An antibody Fv against a SnoaL-like domain-containing protein

The starting Fv sat with its heavy-chain CDR3 lodged among the helices and strands of a SnoaL-like domain-containing protein, and its light-chain loops alongside. The structures and outcomes are all computed, so every binding effect is a prediction, not a measurement.

Target: MSAIDVALRFVDRINARDVDGMVALMSERHRFVDSGGEEHVGRERMRQGWEQYFRMVPDYRVEVDESFAAGSIVVLLGTARGTYSRDGTLRPEDAWSTPAAWRAAISGGCVEEWRVYADNEPIRQRMADGPP

Starting design: VH: EVQLQQSGAELVRPGALVKLSCKASGFKQKYLTIHWVKQRPEQGLEWIGRIESKSGSTIYDPKFQGKASITADTSSNTAYLQLSSLTSEDTAVYYCARLVDFMLLPRLPYWGQGTSVTVSS VL: DIQMTQSPASLSVSVGETVTITCRASENINFFVAWYQQKQGKSPQLLVYAASMLGDGVPSRFSGSGSGTQYSLKINSLQSEDFGNYYCQHQGYNTPWTFGGGTKLEIK

Modelled complex:
Amino acid sequence: MSAIDVALRFVDRINARDVDGMVALMSERHRFVDSGGEEHVGRERMRQGWEQYFRMVPDYRVEVDESFAAGSIVVLLGTARGTYSRDGTLRPEDAWSTPAAWRAAISGGCVEEWRVYADNEPIRQRMADGPP
Amino acid sequence: EVQLQQSGAELVRPGALVKLSCKASGFKQKYLTIHWVKQRPEQGLEWIGRIESKSGSTIYDPKFQGKASITADTSSNTAYLQLSSLTSEDTAVYYCARLVDFMLLPRLPYWGQGTSVTVSS
Amino acid sequence: DIQMTQSPASLSVSVGETVTITCRASENINFFVAWYQQKQGKSPQLLVYAASMLGDGVPSRFSGSGSGTQYSLKINSLQSEDFGNYYCQHQGYNTPWTFGGGTKLEIK
Repeated sequence: MSAIDVALRFVDRINARDVDGMVALMSERHRFVDSGGEEHVGRERMRQGWEQYFRMVPDYRVEVDESFAAGSIVVLLGTARGTYSRDGTLRPEDAWSTPAAWRAAISGGCVEEWRVYADNEPIRQRMADGPP
Repeated sequence: EVQLQQSGAELVRPGALVKLSCKASGFKQKYLTIHWVKQRPEQGLEWIGRIESKSGSTIYDPKFQGKASITADTSSNTAYLQLSSLTSEDTAVYYCARLVDFMLLPRLPYWGQGTSVTVSS
Repeated sequence: DIQMTQSPASLSVSVGETVTITCRASENINFFVAWYQQKQGKSPQLLVYAASMLGDGVPSRFSGSGSGTQYSLKINSLQSEDFGNYYCQHQGYNTPWTFGGGTKLEIK
């Protein structure tokens, strides 16, 4: 299974909001690197983080337009989108979209690192705005 | 290894001005967001405001508008809290704390040791 | 401004008991709540953020829960080192980041 196949499988689990499936593709010391460069390590931390993220953005979706690989490093280009949920409901005015890239480091058929390159300002604006 | 080191205790008179410092060291990030929190003797915690060191952007609790001024010097990795027109109500310990995000979930995992300010006549 | 009503104001409990401390927000804060422990003479220490996420190095006997306006911190099998003050804090993108009034936990 190629490095690209592993990375795209991880995206499929994200788009299914299947946290258990995502954790199954993580290495034991899996590292998440956010768009600000902050690093977070470990499967259980990431399980909790993704569970909470999907509560905040229940329709989160990664749309991959292009994928590239150099050895075990995969770069995905596309769009991140979703709707910020204030109370469990999804309102059109709370929808956001941003161009994004992801860098995945693959080792032993697992995702060792998932690194995000995206401008989070669109979703921060939704989070800061109260009900209209 | 990471730490927020705050300036020493202050004993000041009413009406004076004091400037407290919070020096960040050991963090990998060049720019930090620093929050300031007040705690009067045997009282709870009060959020004063915060500064983003890159932009200089500040937000204050309205209760501290005109009382507190937060600044930062990125070359020295130091944030400052200035308190003006001091009264006995300003007698407190003042903490700085560094914001860290995880998947857009904010937290304050790093705190300075606190600076005691005593306002007495 | 969002108000955080924390209860109880104090508790006196024995080692090994389970303790629950609650915070009610004056409006929906969508799980943006942190909990802190503060020992006398010391800085606050993060326990929980985002209602249920444990801070780094925090023992698993601590847990947070809640949604909307109702949040709680639970301490299972209380240890002697758990005595001190506990505070909730609203941490939403709307400011100010208001603290609850605090809970003093005394160990019998």

Numbering is sequential along each chain. H: and L: mark the heavy and light chains, and unprefixed residues are the target's. In CDR-H3, H:Phe102, H:Met103, H:Leu104 and H:Leu105 formed a hydrophobic run, while H:Arg98 paired with Glu38. On the light chain, L:Asp56 paired with Arg45, and L:Phe32 and L:Tyr93 rested against Met127.

1. With asparagine in place of H:Phe102, aspartate in place of H:Leu104 and glutamate in place of H:Arg107, the predicted result was a large loss of binding. Phenylalanine had covered His40, Arg45, Met46 and Gly49; asparagine kept only His40. Aspartate hydrogen-bonded to Tyr53 and Asn120 but abandoned Ile123, Arg124 and Met127. Although glutamate removed a like charge near Arg45, the pose shifted, suggesting that polar bonds could not replace hydrophobic burial.

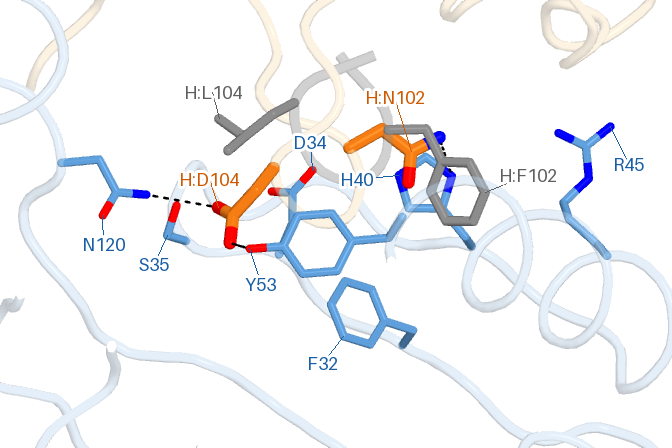
Aspartate at H:104 and asparagine at H:102 near His40, Tyr53 and Asn120, with old side chains gray, new ones orange and target residues blue. Here and below, any dashes link polar atoms that lie close in one sampled model; the text goes by what most predictions agree on, which may be fewer bonds.

2. Once the mutant carried lysine in place of H:Arg98 and serine in place of L:Phe32, it was predicted to bind more loosely. Lysine preserved the Glu38 salt bridge, whereas serine in CDR-L1 no longer reached Met127, making that lost cover the likelier cause.

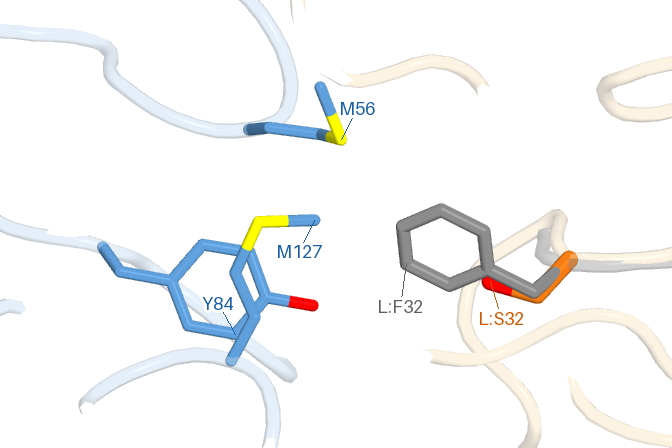
Serine at L:32, with Met56, Tyr84 and Met127.

3. Where lysine stood in place of H:Arg107 and arginine in place of framework L:Tyr49, computed affinity slipped. Lysine left a positive charge beside Arg45, and the new arginine lost tyrosine's glancing contact with it. A basic patch probably suited neither cation.

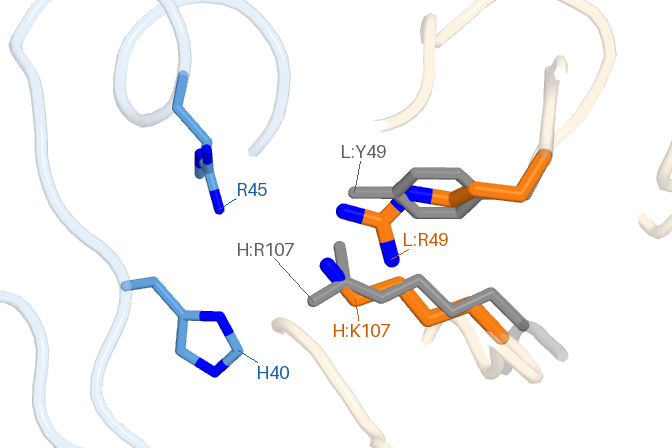
Lysine at H:107 and arginine at L:49, with His40 and Arg45.

4. As for lysine in place of H:Leu104, methionine in place of L:Phe32 and glycine in place of L:Met53, this mutant was predicted to bind far more loosely than the running best. Lysine retained only Met127 of leucine's partners, methionine moved from Met127 to Met56, and glycine in CDR-L2 merely grazed Gln48. The pose shifted, perhaps because a charge had entered a largely hydrophobic site.

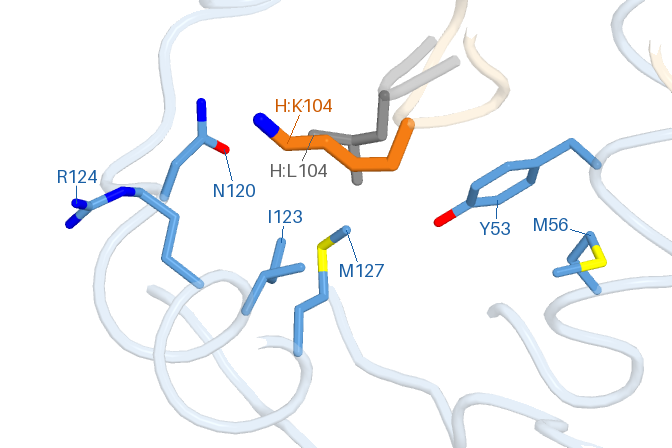
Lysine at H:104, with Asn120, Ile123, Arg124 and Met127.

5. Serine in place of H:Arg98, arginine in place of L:Tyr49 and aspartate in place of L:Ser52 brought a large predicted loss of binding. Aspartate gained a salt bridge to Arg55, but serine forfeited the one to Glu38, and arginine only brushed Gln48. The new ion pair apparently could not compensate.

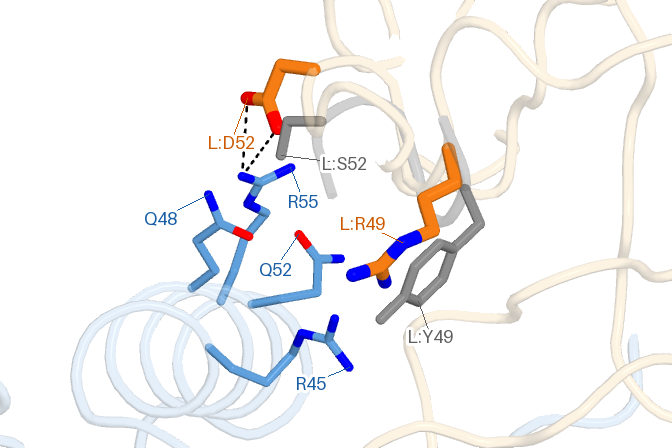
Aspartate at L:52 and arginine at L:49, with Arg45, Gln48 and Arg55.

6. Once leucine was adopted in place of H:Met103 and tyrosine in place of L:Asn94, the binder was predicted to hold more tightly. Leucine occupied methionine's pocket among target Phe32, Gly49, Trp50 and Tyr53. In CDR-L3, where asparagine had skimmed Ala128, tyrosine lay across Ala128, Gly130 and Pro131. That added surface plausibly helped, though neither edit was tested alone. This mutant became the running best.

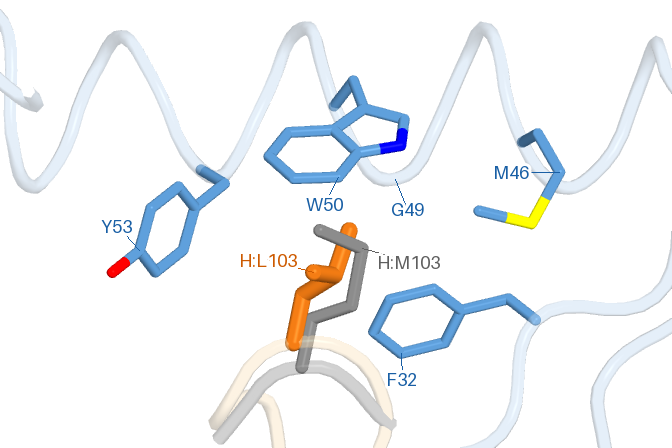
Leucine at H:103 among target Phe32, Gly49, Trp50 and Tyr53.

7. With glutamate in place of H:Asp101 and tyrosine in place of L:Phe31, predicted affinity climbed. Glutamate kept the backbone hydrogen bond to His40 and, one carbon longer, reached Arg124 to form a salt bridge. The CDR-L1 ring moved from Gln52 to Arg55, and neighbouring L:Asn30 gained a hydrogen bond to that arginine. Either change could have contributed, and both were carried forward.

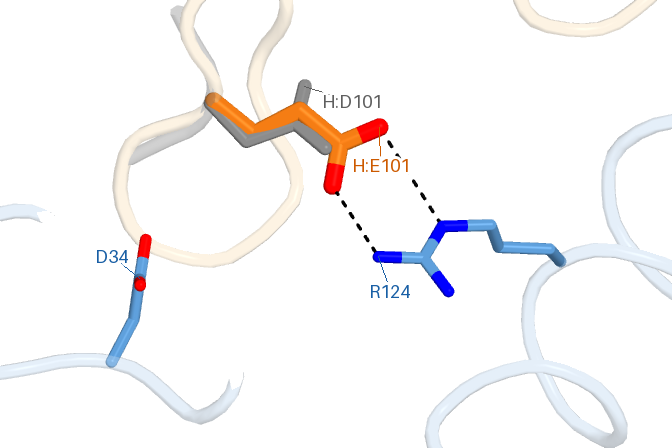
Glutamate at H:101, with Asp34 and Arg124.

8. Given proline in place of H:Leu104 and leucine in place of L:Tyr94, the model bound far more loosely than the running best. Proline stayed against Tyr53, Asn120 and Ile123 but fell short of Arg124 and Met127, and may have constrained the loop. Leucine left Gly130 and Pro131 for Ala128 and Asp129. Hydrophobicity without the same shape seemed insufficient.

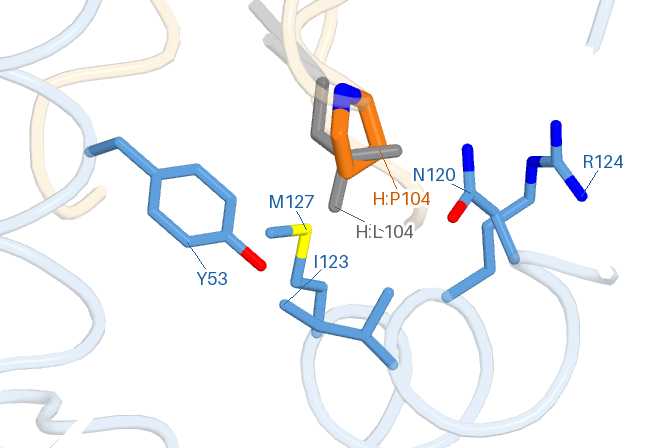
Proline at H:104, with Tyr53, Ile123, Arg124 and Met127.

9. Serine in place of H:Lys28, phenylalanine in place of H:Leu105 and leucine in place of L:Asn30 produced essentially no change in predicted binding. CDR-H1 lost a salt bridge to Glu39, and leucine traded hydrogen bonds to Arg55, Tyr84 and the Ser85 backbone for nonpolar contact with Tyr84. Phenylalanine added Tyr53 to the existing Gln52 and Met56 contacts, possibly offsetting those losses. The edits were not kept.

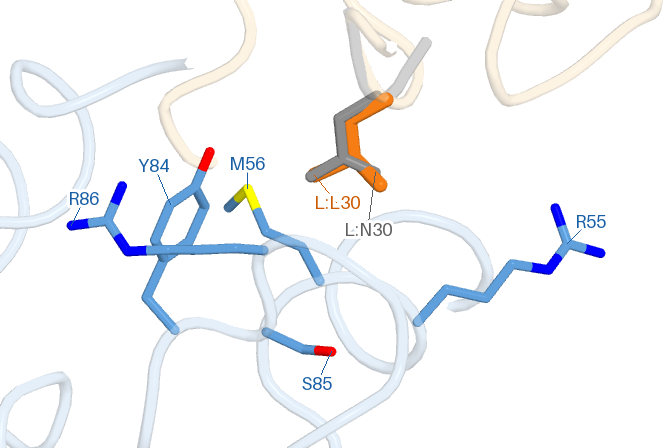
Leucine at L:30, with Arg55, Tyr84 and Ser85.

10. Once the mutant had phenylalanine in place of H:Leu105 and glycine in place of L:Asn30, it was expected to bind much as before. The ring again reached Tyr53, while glycine surrendered asparagine's hydrogen bonds and only grazed Arg86. Gain and loss may have cancelled, and the running best stood.

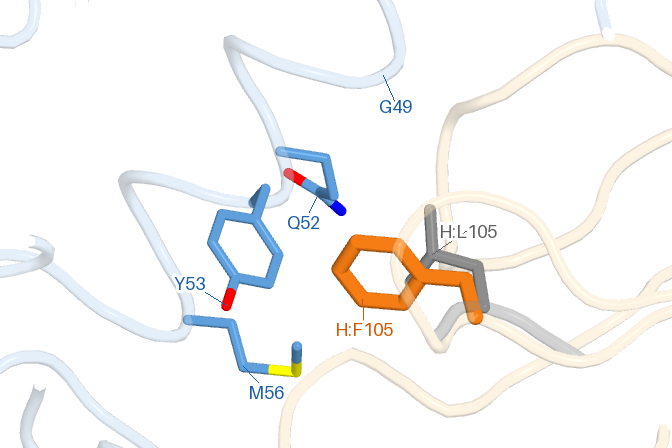
Phenylalanine at H:105, with Gln52, Tyr53 and Met56.

11. Where aspartate went in place of L:Tyr31, tyrosine in place of L:Phe32 and serine in place of L:Tyr94, computed affinity fell steeply. Aspartate made no salt bridge to Arg55, tyrosine's hold on Met56 and Met127 was faint, and serine left Gly130 and Pro131. Weakening three aromatic contacts together was the likely cost.

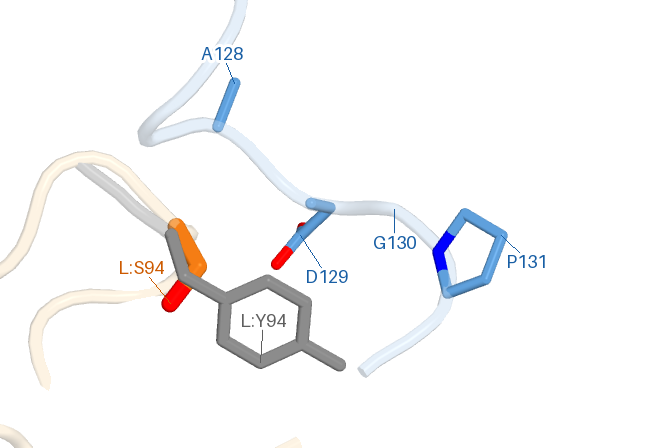
Serine at L:94, with Asp129, Gly130 and Pro131.

12. As for isoleucine in place of both H:Leu103 and L:Asn30, predicted binding was far looser than in the running best. The heavy-chain isoleucine touched the same pocket residues as leucine; the light-chain one exchanged hydrogen bonds for contact with Arg86. Mutants 9 and 10 had tolerated losing those bonds, albeit alongside H:Phe105, so the contacts did not fully explain the drop. Isoleucine's branching near the backbone may have fitted poorly.

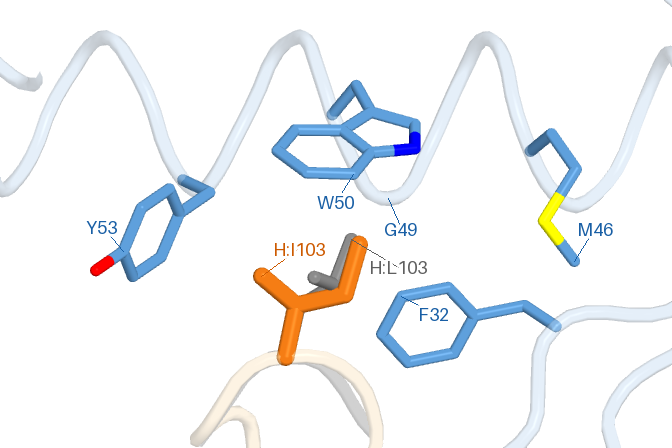
Isoleucine at H:103 among target Phe32, Gly49, Trp50 and Tyr53.

13. Lysine in place of H:Glu101 and valine in place of L:Phe32 led to a large predicted loss of binding. Lysine gave up His40 and the Arg124 salt bridge and turned to Pro132, presumably repelled by the arginine. Valine reached neither Met56 nor Met127, and the pose shifted.

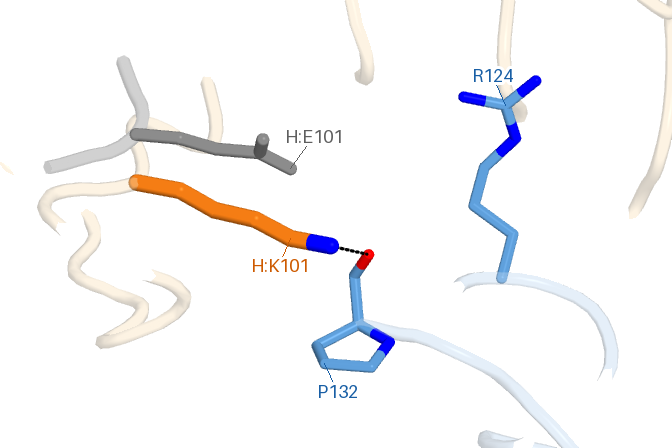
Lysine at H:101, with Arg124 and Pro132.

14. Once glycine was put in place of L:Asn28 and phenylalanine in place of both L:Tyr49 and L:Tyr94, the model bound about as before. Glycine lost a CDR-L1 hydrogen bond to the Arg86 backbone, but the rings still brushed Arg45 and covered Gly130 and Pro131, respectively. Their hydroxyls therefore seemed dispensable. The running best was unchanged.

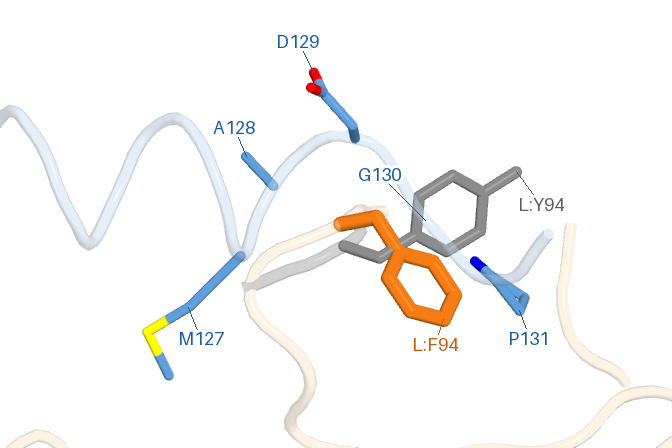
Phenylalanine at L:94, with Gly130 and Pro131.

15. With alanine in place of H:Arg107, leucine in place of L:Phe32 and threonine in place of L:Asp56, predicted affinity was roughly preserved. Alanine lost only a marginal touch on His40, leucine kept Met127 though not Met56, and threonine held Arg45 by a hydrogen bond instead of a salt bridge. The main partners survived, which may explain the tolerance. None of these edits was kept.

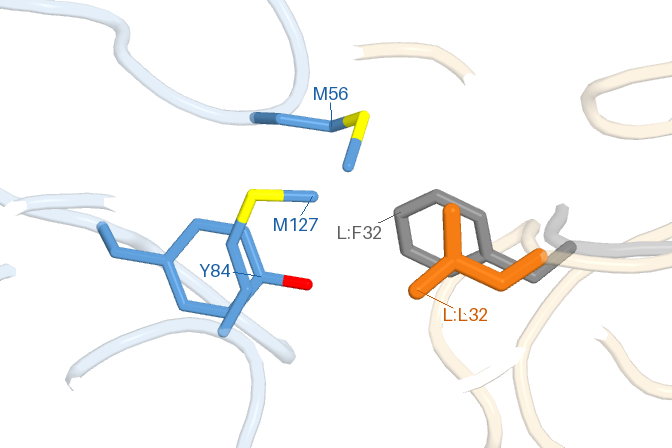
Leucine at L:32, with Met56 and Met127.

16. Given glycine in place of L:Asn30 and histidine in place of L:Tyr93, the mutant was predicted to bind more loosely than the running best. Glycine again shed the hydrogen bonds, now without H:Phe105 alongside. The smaller CDR-L3 ring kept Met127 and Ala128 but lost Arg124. Either loss could have been responsible.

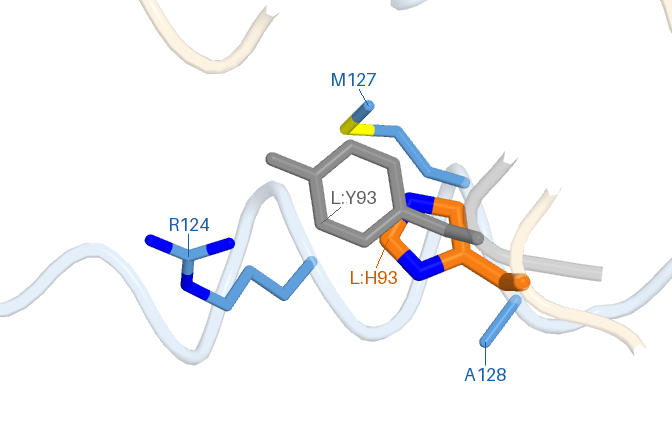
Histidine at L:93, with Arg124, Met127 and Ala128.

17. Phenylalanine in place of H:Leu105, tyrosine in place of H:Arg107 and isoleucine in place of L:Met53 gave a predicted improvement in binding. Phenylalanine added Tyr53, this time with L:Asn30 retained, although that residue's bond to Arg55 lapsed. Tyrosine settled against His40, which arginine had only skimmed, and isoleucine kept methionine's contacts with Gln48 and Gly49. The added aromatic surface probably helped, and all three edits were kept.

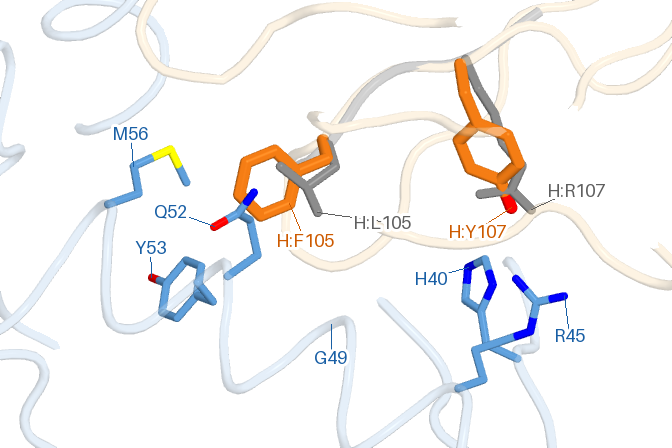
Phenylalanine at H:105 and tyrosine at H:107, with His40, Gln52, Tyr53 and Met56.

Mutant 17 was the best overall, combining its edits with those of mutants 6 and 7. It was predicted to bind far better than the start, with a confidently modelled interface.

Final design: VH: EVQLQQSGAELVRPGALVKLSCKASGFKQKYLTIHWVKQRPEQGLEWIGRIESKSGSTIYDPKFQGKASITADTSSNTAYLQLSSLTSEDTAVYYCARLVEFLLFPYLPYWGQGTSVTVSS VL: DIQMTQSPASLSVSVGETVTITCRASENINYFVAWYQQKQGKSPQLLVYAASILGDGVPSRFSGSGSGTQYSLKINSLQSEDFGNYYCQHQGYYTPWTFGGGTKLEIK

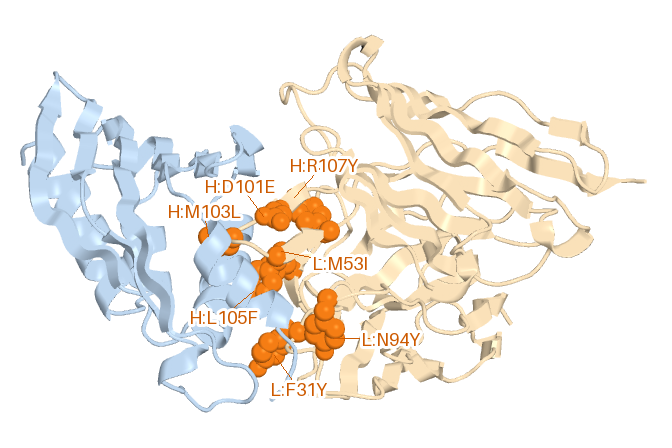
The final complex, with the target pale blue, the binder pale orange and side chains that differ from the start as orange spheres.

For this target, the predictions favored a hydrophobic CDR-H3 core: phenylalanine at H:102 over His40 and Met46, leucine at H:103 by Trp50, leucine at H:104 against Ile123 and Met127, and phenylalanine at H:105 beside Tyr53. Around it they favored arginine at H:98 for Glu38, glutamate at H:101 for Arg124 and tyrosine at H:107 against His40. On the light chain they favored rings at L:31, L:93 and L:94, phenylalanine or leucine at L:32 against Met127, and polar partners at L:30 for Tyr84 and at L:56 for Arg45. Since edits always came in groups, these preferences remain inferences. The changes to avoid, by the same predictions, were charge or proline at H:104, lysine at H:101, arginine at L:49, small side chains at L:32 and possibly isoleucine at H:103.